Nanobody substitutions against the Veg protein

The target is the Veg protein from Lactobacillales.

Target sequence: MPSTIDKIKSELTDNKGMPVTITTQLGRKKAKQQKGILKEVYPSVFIVELNDDTFVDRVSYSYTDVLTENIKLEFGDESVVE

Starting nanobody, numbered sequentially along the chain: QVQLVESGGGLVQAGGTLKLSCAASGSTSSIDMMAWYRQAPGKQRELVASILDDRDIDYADSVKGRFTISKDNAENTLYLRMNSLKPEDTAVYYCKAVRWRRLRVTSYWGQGTQVTVSS

Co-folded model of the target and the binder:
Amino acid sequence: MPSTIDKIKSELTDNKGMPVTITTQLGRKKAKQQKGILKEVYPSVFIVELNDDTFVDRVSYSYTDVLTENIKLEFGDESVVE
Amino acid sequence: QVQLVESGGGLVQAGGTLKLSCAASGSTSSIDMMAWYRQAPGKQRELVASILDDRDIDYADSVKGRFTISKDNAENTLYLRMNSLKPEDTAVYYCKAVRWRRLRVTSYWGQGTQVTVSS
Repeated sequence: MPSTIDKIKSELTDNKGMPVTITTQLGRKKAKQQKGILKEVYPSVFIVELNDDTFVDRVSYSYTDVLTENIKLEFGDESVVE
Repeated sequence: QVQLVESGGGLVQAGGTLKLSCAASGSTSSIDMMAWYRQAPGKQRELVASILDDRDIDYADSVKGRFTISKDNAENTLYLRMNSLKPEDTAVYYCKAVRWRRLRVTSYWGQGTQVTVSS
């Protein structure tokens, strides 16, 4: 039976190369929002290439980071028409 | 939607034991992860224990070996058995349910139950 991690990996794999916005929780109602590209999907982590100010940086995130909401993923533009 | 109701909190002496329950109702078949969080006064809410896919369990280092998370799938009830309680375990304990769907996380929270550990 497919696990939750397998579902996340499959859906992220289908979206490799897509623009993504990462919202990172910094505590005490502080959050940082960064734009990037989903580059790689590995068994334990996925890689986002973040374009932050003057740098392009590759950052790894765990699937648990997503599930615990330490980070939030948003792909492409959100639509209010649904 | 999912509704979560915690129970089992109370006042207990250091070294004591409590068992928290979290009854889940509503659209529970699509829940991917359940967890216990706690929040002490003046502190941020912190993860205590989680169970992913009803099998993969993780604990915060501060409670490892003392707390046990479990789930009764027939009753859709999450448990936290807390042994060897310490004053620093004093907090409001919250139940959380998490659903992953279509590249999105949805979280549901209970109202919380107070645990007070006296020295």

All structures and outcomes here are computed by a model, and none comes from an experiment.

Round 1. The binder's R102, in CDR3, only grazes E11 on a target helix. What does R102->S do? Prediction: affinity increases, and this variant becomes the incumbent, the best design so far and the base for further substitutions. S102 hydrogen-bonds to E11 through its backbone. The arginine was making little use of its charge, and a smaller side chain may let the loop settle closer.

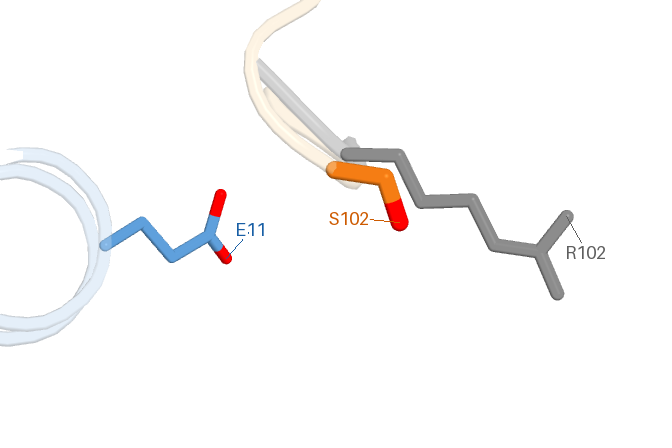
R102->S beside target E11, with the old side chain in gray, the new one in orange and target residues in blue. In every panel, a dashed line is a polar contact in that particular model; the discussion ignores those that don't recur across predictions.

Round 2. In the binder, L52 of CDR2 rests against target T4, I5 and L67, while in CDR3, V105 lies against V66 and E69 and S107 hydrogen-bonds to E69. How do L52->I, V105->T and S107->G fare together? Prediction: affinity increases, and all three are carried forward. I52 keeps only the L67 contact. T105 retains valine's contacts and adds a hydrogen bond to E69, which G107 bonds through its backbone. Binder Y37 and K96 gain hydrogen bonds to the target's T68 backbone, and Q44 to its L26 backbone, while S102 loses its bond to E11. The richer polar network around T68 and E69 may explain the gain, though no one substitution can be credited.

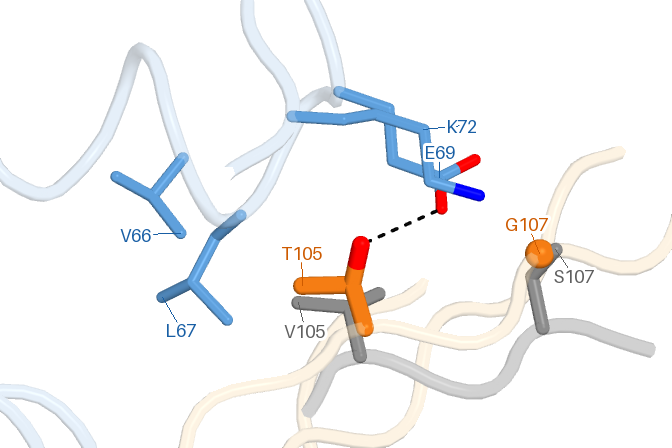
V105->T and S107->G with target V66, L67, E69 and K72.

Round 3. The binder's V98, in CDR3, sits against target L67 and E69. What follows from V98->R? Prediction: affinity decreases sharply, and the incumbent stays. The model cannot place the variant reliably on the target. Arginine could in principle pair with E69, but it is probably too long and polar for a spot where valine covers the hydrophobic L67.

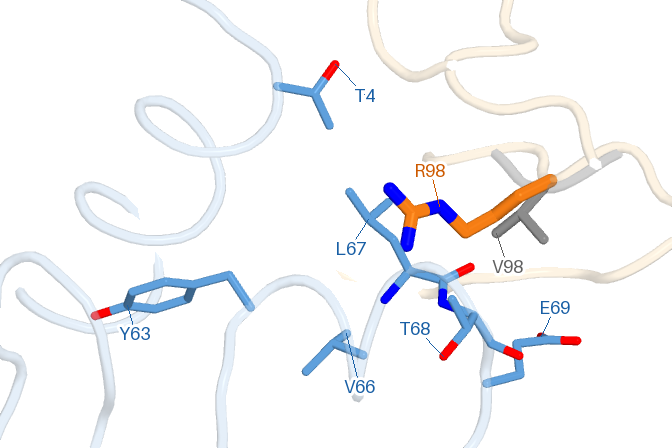
V98->R laid onto the earlier design's pose, near target V66, L67, T68 and E69.

Round 4. The binder's D32, in CDR1, touches and hydrogen-bonds to target T4, while R99 in CDR3 has no lasting contact with the target. What is the effect of D32->N with R99->I? Prediction: the pair increases affinity and joins the incumbent. N32 keeps the same hold on T4, and I99 still makes no consistent contact. Elsewhere, binder L103 now reaches target N15, and Q44 loses its bond to L26. These small shifts do not clearly explain the gain. Removing two charges may alter how the loops sit, but the shares of the two substitutions are unknown.

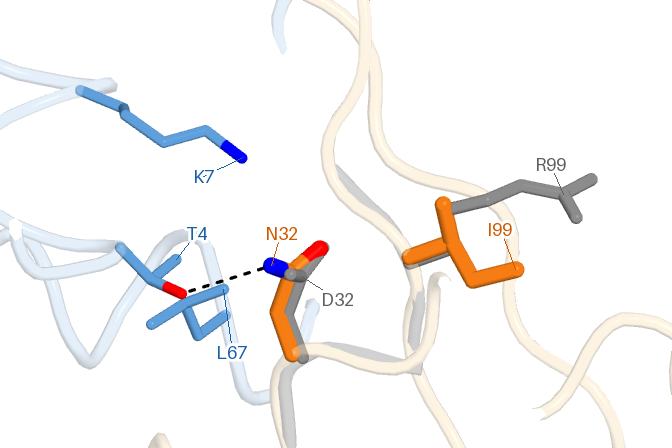
D32->N and R99->I with target T4, K7 and L67.

Round 5. The binder's D53, in CDR2, hydrogen-bonds to both the side chain and backbone of target T4. Its K96, in CDR3, bonds to the T68 backbone and forms a salt bridge with E69, a target loop residue that G107 only brushes. What happens with D53->E, K96->E and G107->N? Prediction: a large decrease in affinity leaves the incumbent in place. No dependable binding geometry emerges. Putting a negative charge opposite E69 is a likely cause, although the longer acid at 53 or the added side chain at 107 could also contribute.

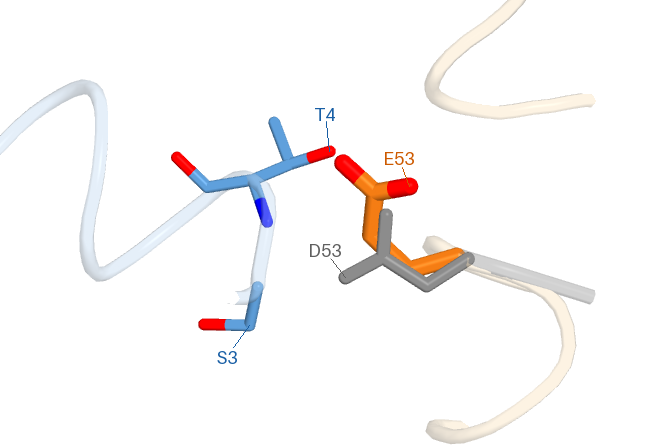
D53->E laid onto the earlier design's pose, beside target S3 and T4.

Round 6. Binder D53 holds target T4, V98 lies against L67 and E69, and T106 in CDR3 skims E69. Where do D53->T, V98->H and T106->N lead? Prediction: affinity decreases steeply, so none is kept. The variant's position on the target is uncertain. Threonine may not reproduce aspartate's hydrogen bonds, and histidine, like arginine before it, is larger and more polar than the valine at 98. Their effects cannot be separated from that of N106.

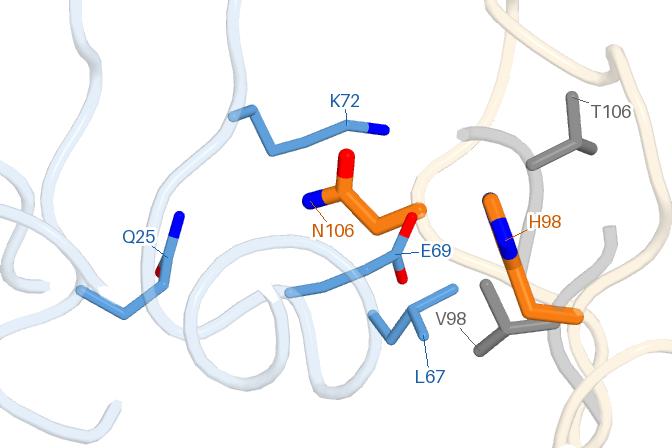
V98->H and T106->N laid onto the earlier design's pose, with target Q25, L67, E69 and K72.

Round 7. Binder N32 hydrogen-bonds to target T4, and R55 in CDR2 lightly touches S3. L103 in CDR3 nestles against E11, N15 and F75, with a backbone hydrogen bond to E11. What comes of N32->L, R55->A and L103->F? Prediction: the set greatly decreases affinity and is dropped. The model finds no convincing arrangement of the complex. Leucine at 32 has no side-chain group for hydrogen bonding, and phenylalanine may crowd the space at 103, but either explanation is tentative.

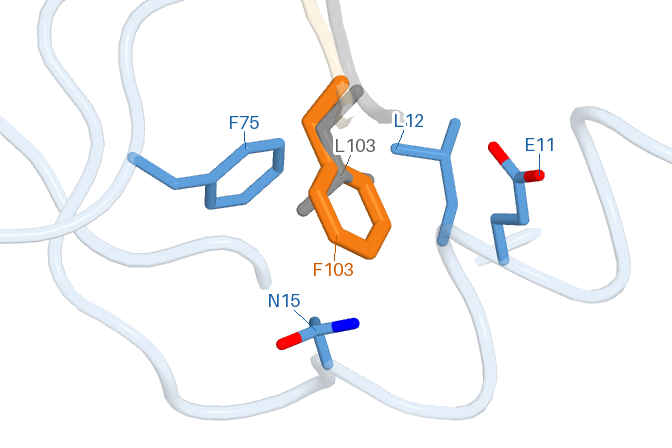
L103->F among target E11, L12, N15 and F75.

Round 8. In the binder's CDR3, S102 has marginal contact with target E11, L103 lies against E11, N15 and F75, and G107 is at the edge of E69. How does the design respond to S102->N, L103->V and G107->Y? Prediction: affinity decreases by a wide margin, and the incumbent holds. N102 and V103 both bond to E11 through their backbones, but the shorter V103 no longer reaches N15. Y107 leans on E69 and bonds to the V66 backbone. Meanwhile binder I52 loses L67, V98 loses E69 and T105 loses V66. The new hydrogen bonds apparently do not make up for looser packing, perhaps caused by the bulky tyrosine.

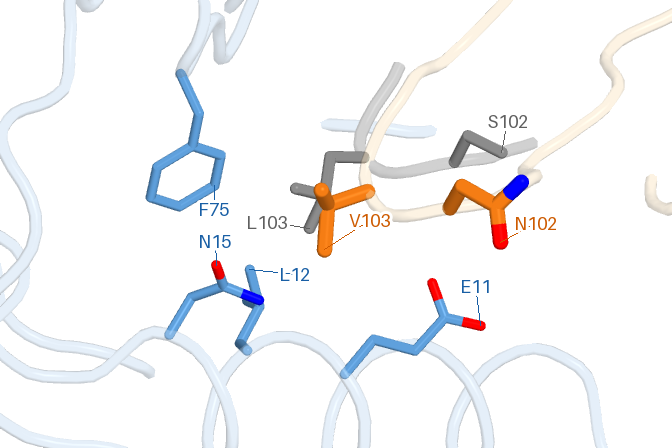
L103->V and S102->N with target E11, L12, N15 and F75.

Round 9. The binder's M33, in CDR1, spans L67 and T68 on a target helix. What does M33->I do on its own? Prediction: there is a large decrease in affinity, and methionine is retained. I33 touches L67 but not T68, while binder G107 gains a backbone bond to E69. Hydrophobicity alone seems insufficient here: methionine's long, flexible chain probably reaches across both target residues in a way that branched isoleucine cannot.

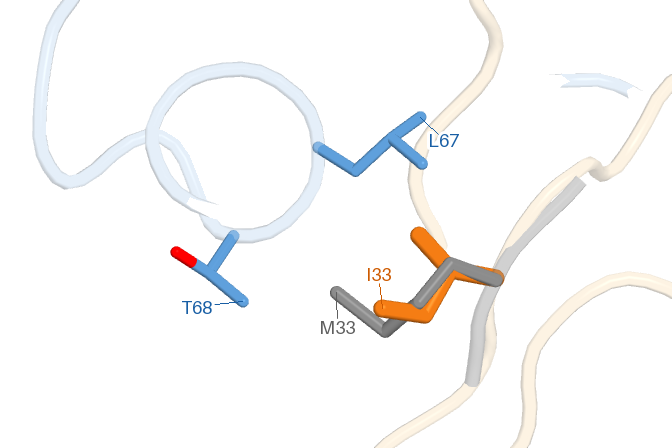
M33->I beside target L67 and T68.

Round 10. Binder V98 still contacts target L67 and E69, but the incumbent now carries N32 and I99. How does V98->R fare in this setting? Prediction: affinity again decreases sharply, and valine stays. As in round 3, the complex cannot be modelled with confidence. The same result in two backgrounds suggests a local mismatch, with a long, charged side chain forced against L67.

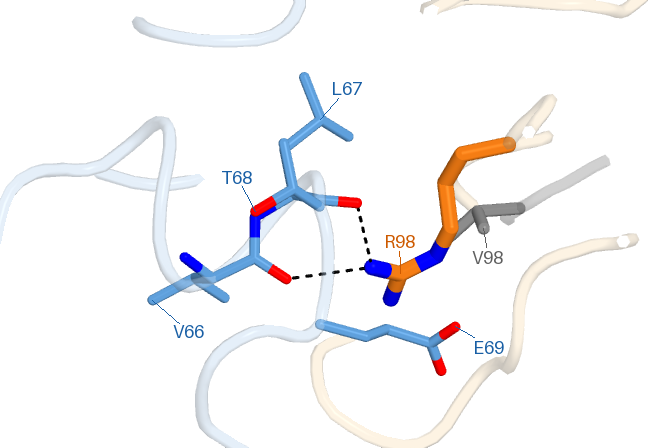
V98->R with target V66, L67, T68 and E69.

Round 11. The binder's G107 has no side chain and makes only faint contact with target E69. What is the result of G107->H? Prediction: the substitution decreases affinity greatly and is set aside. H107 lies against E69, but binder K96 loses its salt bridge to that residue, V98 loses contact with it, and Y37 loses its bond to the T68 backbone. The ring appears to displace more useful partners, which makes the tyrosine of round 8 a stronger suspect too.

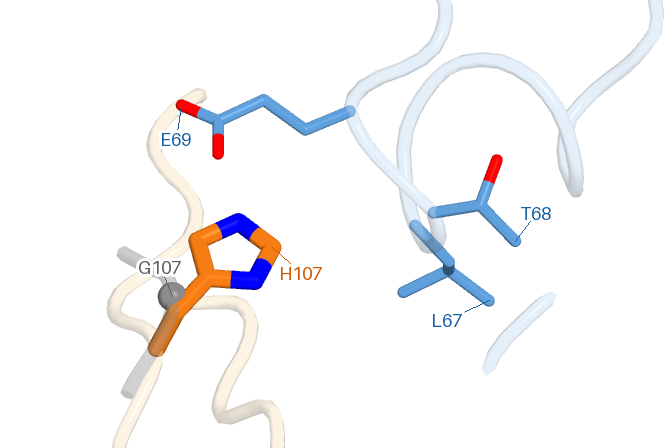
G107->H near target L67, T68 and E69.

Round 12. The binder's W100, in CDR3, covers target I8, E11 and V66 and hydrogen-bonds to E11. What happens with W100->V? Prediction: affinity decreases plainly, though less than in round 11, and the incumbent is unchanged. V100 merely grazes T4, I8 and L67. Binder L103 picks up I8 and L12 while losing N15, and V98 loses both L67 and E69. Valine probably cannot bridge the two target helices as tryptophan does, and it lacks the ring NH that can bond to a glutamate. The new L103 contacts may partly compensate.

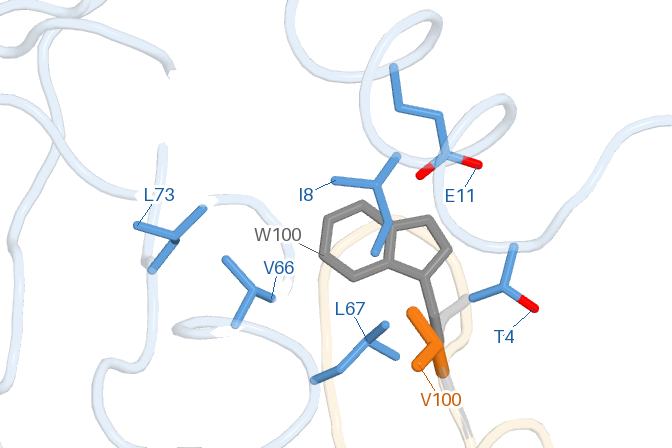
W100->V with target T4, I8, E11, V66, L67 and L73.

Round 13. Binder S102 is only just in touch with target E11. What does S102->N do without its partners from round 8? Prediction: affinity is about the same, and the incumbent keeps its serine. N102 is equally peripheral. Binder G107 gains a backbone bond to E69, while M33 loses L67 and V98 loses E69, with little net effect. Position 102 seems to accept either small polar residue, so the decrease in round 8 more likely came from V103, Y107 or both.

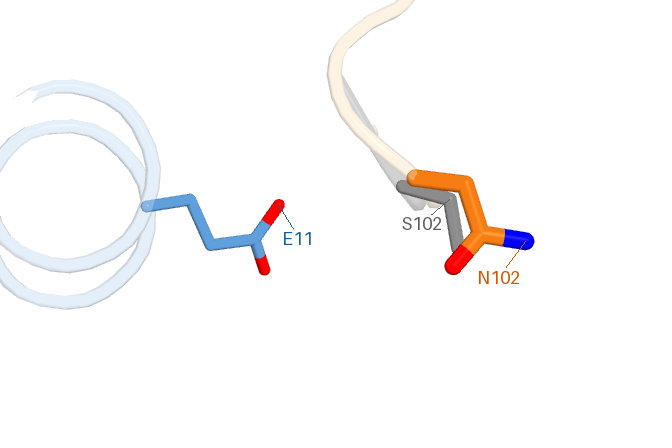
S102->N beside target E11.

Round 14. Binder N32 bonds to target T4, M33 rests on L67 and T68, and S102 brushes E11. How do N32->K, M33->F and S102->A work out? Prediction: affinity decreases heavily, and all three are discarded. The model settles on no clear binding mode. Lysine would bring a positive charge near the target's K7, and a rigid phenylalanine may not fit where methionine does. Alanine at the peripheral 102 is a less likely cause, but it is not tested alone.

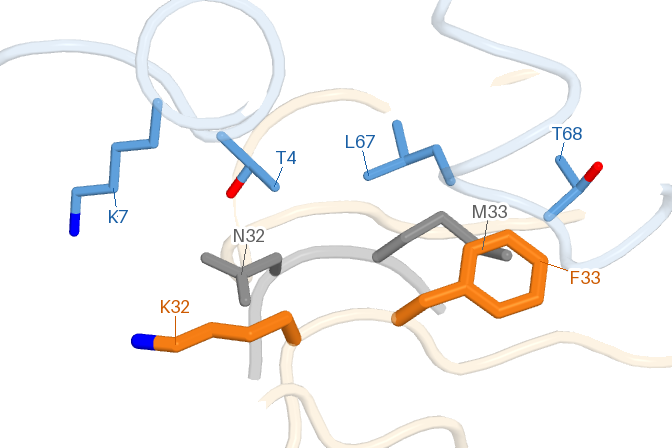
M33->F and N32->K with target T4, K7, L67 and T68.

Round 15. Binder D53 hydrogen-bonds to target T4, R55 skims S3, and W100 covers I8, E11 and V66. What do D53->R, R55->Q and W100->V produce? Prediction: a large decrease in affinity keeps the incumbent ahead. No trustworthy placement is found. W100->V alone cost less in round 12, so the CDR2 substitutions probably add to the loss. Arginine in particular is a poor stand-in for a short hydrogen-bond acceptor at the start of the target's helix.

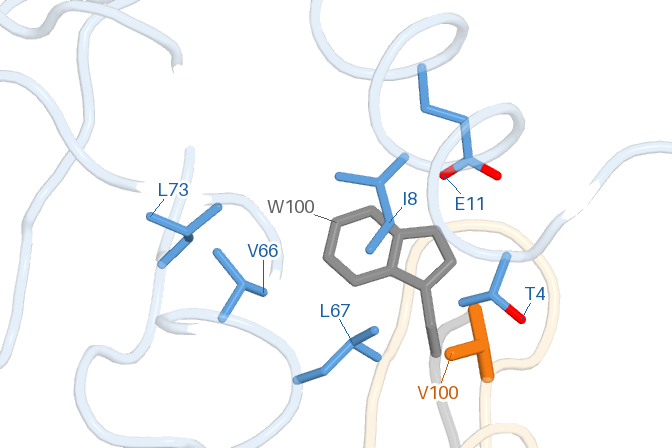
W100->V laid onto the earlier design's pose, with target T4, I8, E11, V66, L67 and L73.

Round 16. Binder K96 engages the target's T68 backbone and the charge of E69, while L103 sits against E11, N15 and F75. What is the outcome of K96->M with L103->F? Prediction: affinity decreases strongly, and neither is adopted. How this variant would dock is unresolved. Methionine approximates lysine's shape but lacks the charged amine behind both interactions. F103 also featured in the decrease of round 7, so either substitution could be responsible.

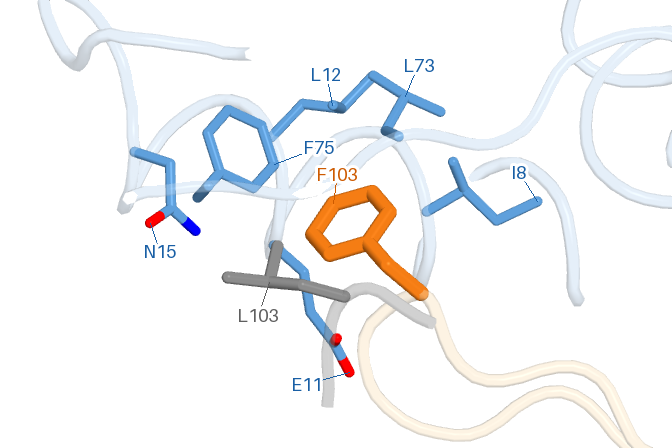
L103->F with target I8, E11, L12, N15, L73 and F75.

Round 17. Binder N32 and D53 both hydrogen-bond to target T4, and K96 bonds to T68 and E69. What follows from N32->R, D53->G and K96->W? Prediction: the combination brings a steep decrease in affinity, and the incumbent stands. The modelled complex is too uncertain to show contacts. The substitutions plausibly disturb two polar anchors at once, replacing the short side chains that hold T4 and removing the charge that pairs with E69.

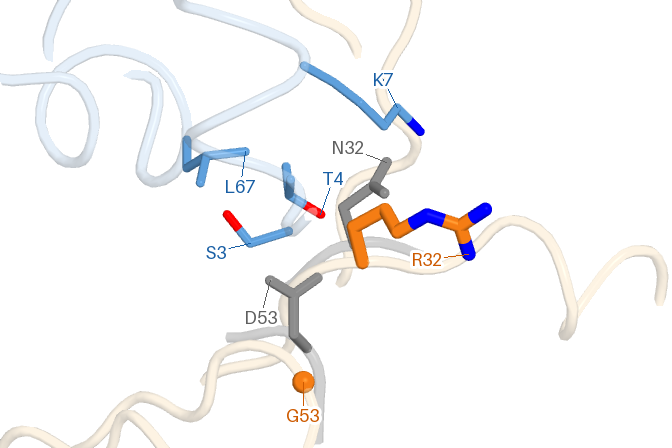
N32->R and D53->G laid onto the earlier design's pose, with target S3, T4, K7 and L67.

Round 18. The binder's T105 fits against target V66 and E69 and hydrogen-bonds to E69. What does T105->W do? Prediction: affinity decreases sharply, so threonine remains. The nanobody has no well-defined position on the target. Both valine and threonine are accommodated at 105, which suggests that the trouble is tryptophan's bulk more than the loss of the hydroxyl.

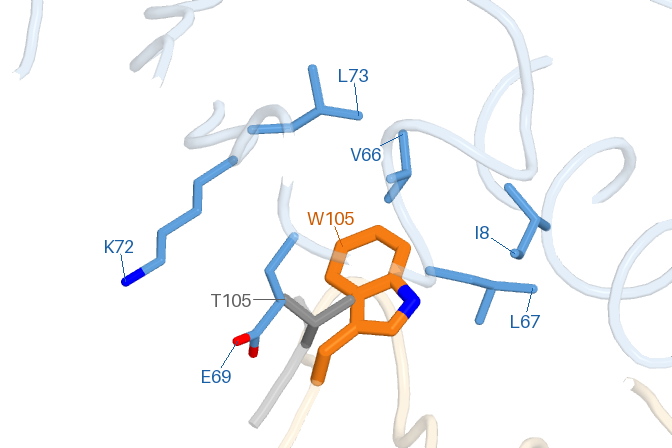
T105->W with target I8, V66, L67, E69, K72 and L73.

The best design overall is the incumbent from round 4, carrying D32->N, L52->I, R99->I, R102->S, V105->T and S107->G. Its predicted affinity is far higher than that of the starting nanobody, and its interface is modelled with confidence.

Final sequence: QVQLVESGGGLVQAGGTLKLSCAASGSTSSINMMAWYRQAPGKQRELVASIIDDRDIDYADSVKGRFTISKDNAENTLYLRMNSLKPEDTAVYYCKAVIWRSLRTTGYWGQGTQVTVSS

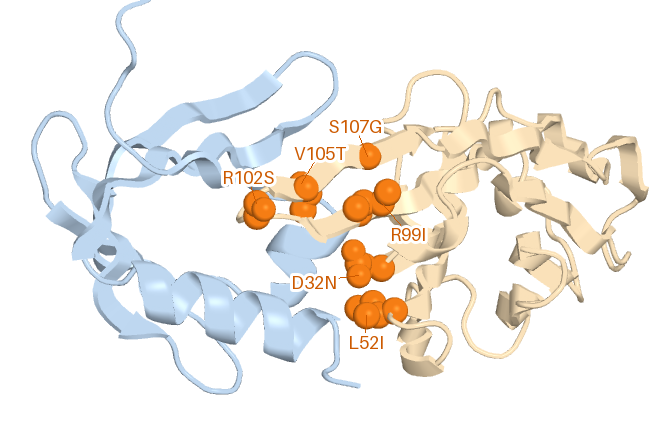
The whole final complex, with the target in pale blue, the binder in pale orange and the side chains that differ from the start as orange spheres.

What does this target want from a binder? The predictions favor closely fitted hydrophobic side chains over its helices, with polar anchors on either side. Across target V66, L67 and T68, they favor a flexible methionine at binder position 33, a compact valine at 98 and a small threonine at 105, with I52 also touching L67. Tryptophan at 100 is preferred for bridging I8, E11 and V66. Leucine at 103 lies against E11, N15 and F75, though its replacements were only tried in combination.

For the anchors, the predictions favor short hydrogen-bonding residues, N32 and D53, at target T4, and a positive K96 facing E69, with Y37 and K96 bonding to the T68 backbone. The evidence at 32, 53 and 96 also comes from combined substitutions. Glycine at 107 appears to leave room for the network around E69, and 102 takes serine or asparagine about equally.

The changes the predictions most clearly disfavor are arginine at 98, isoleucine at 33, shrinking W100 to valine, and rings at 105 or 107, where added bulk seems to cost more than any new contact returns.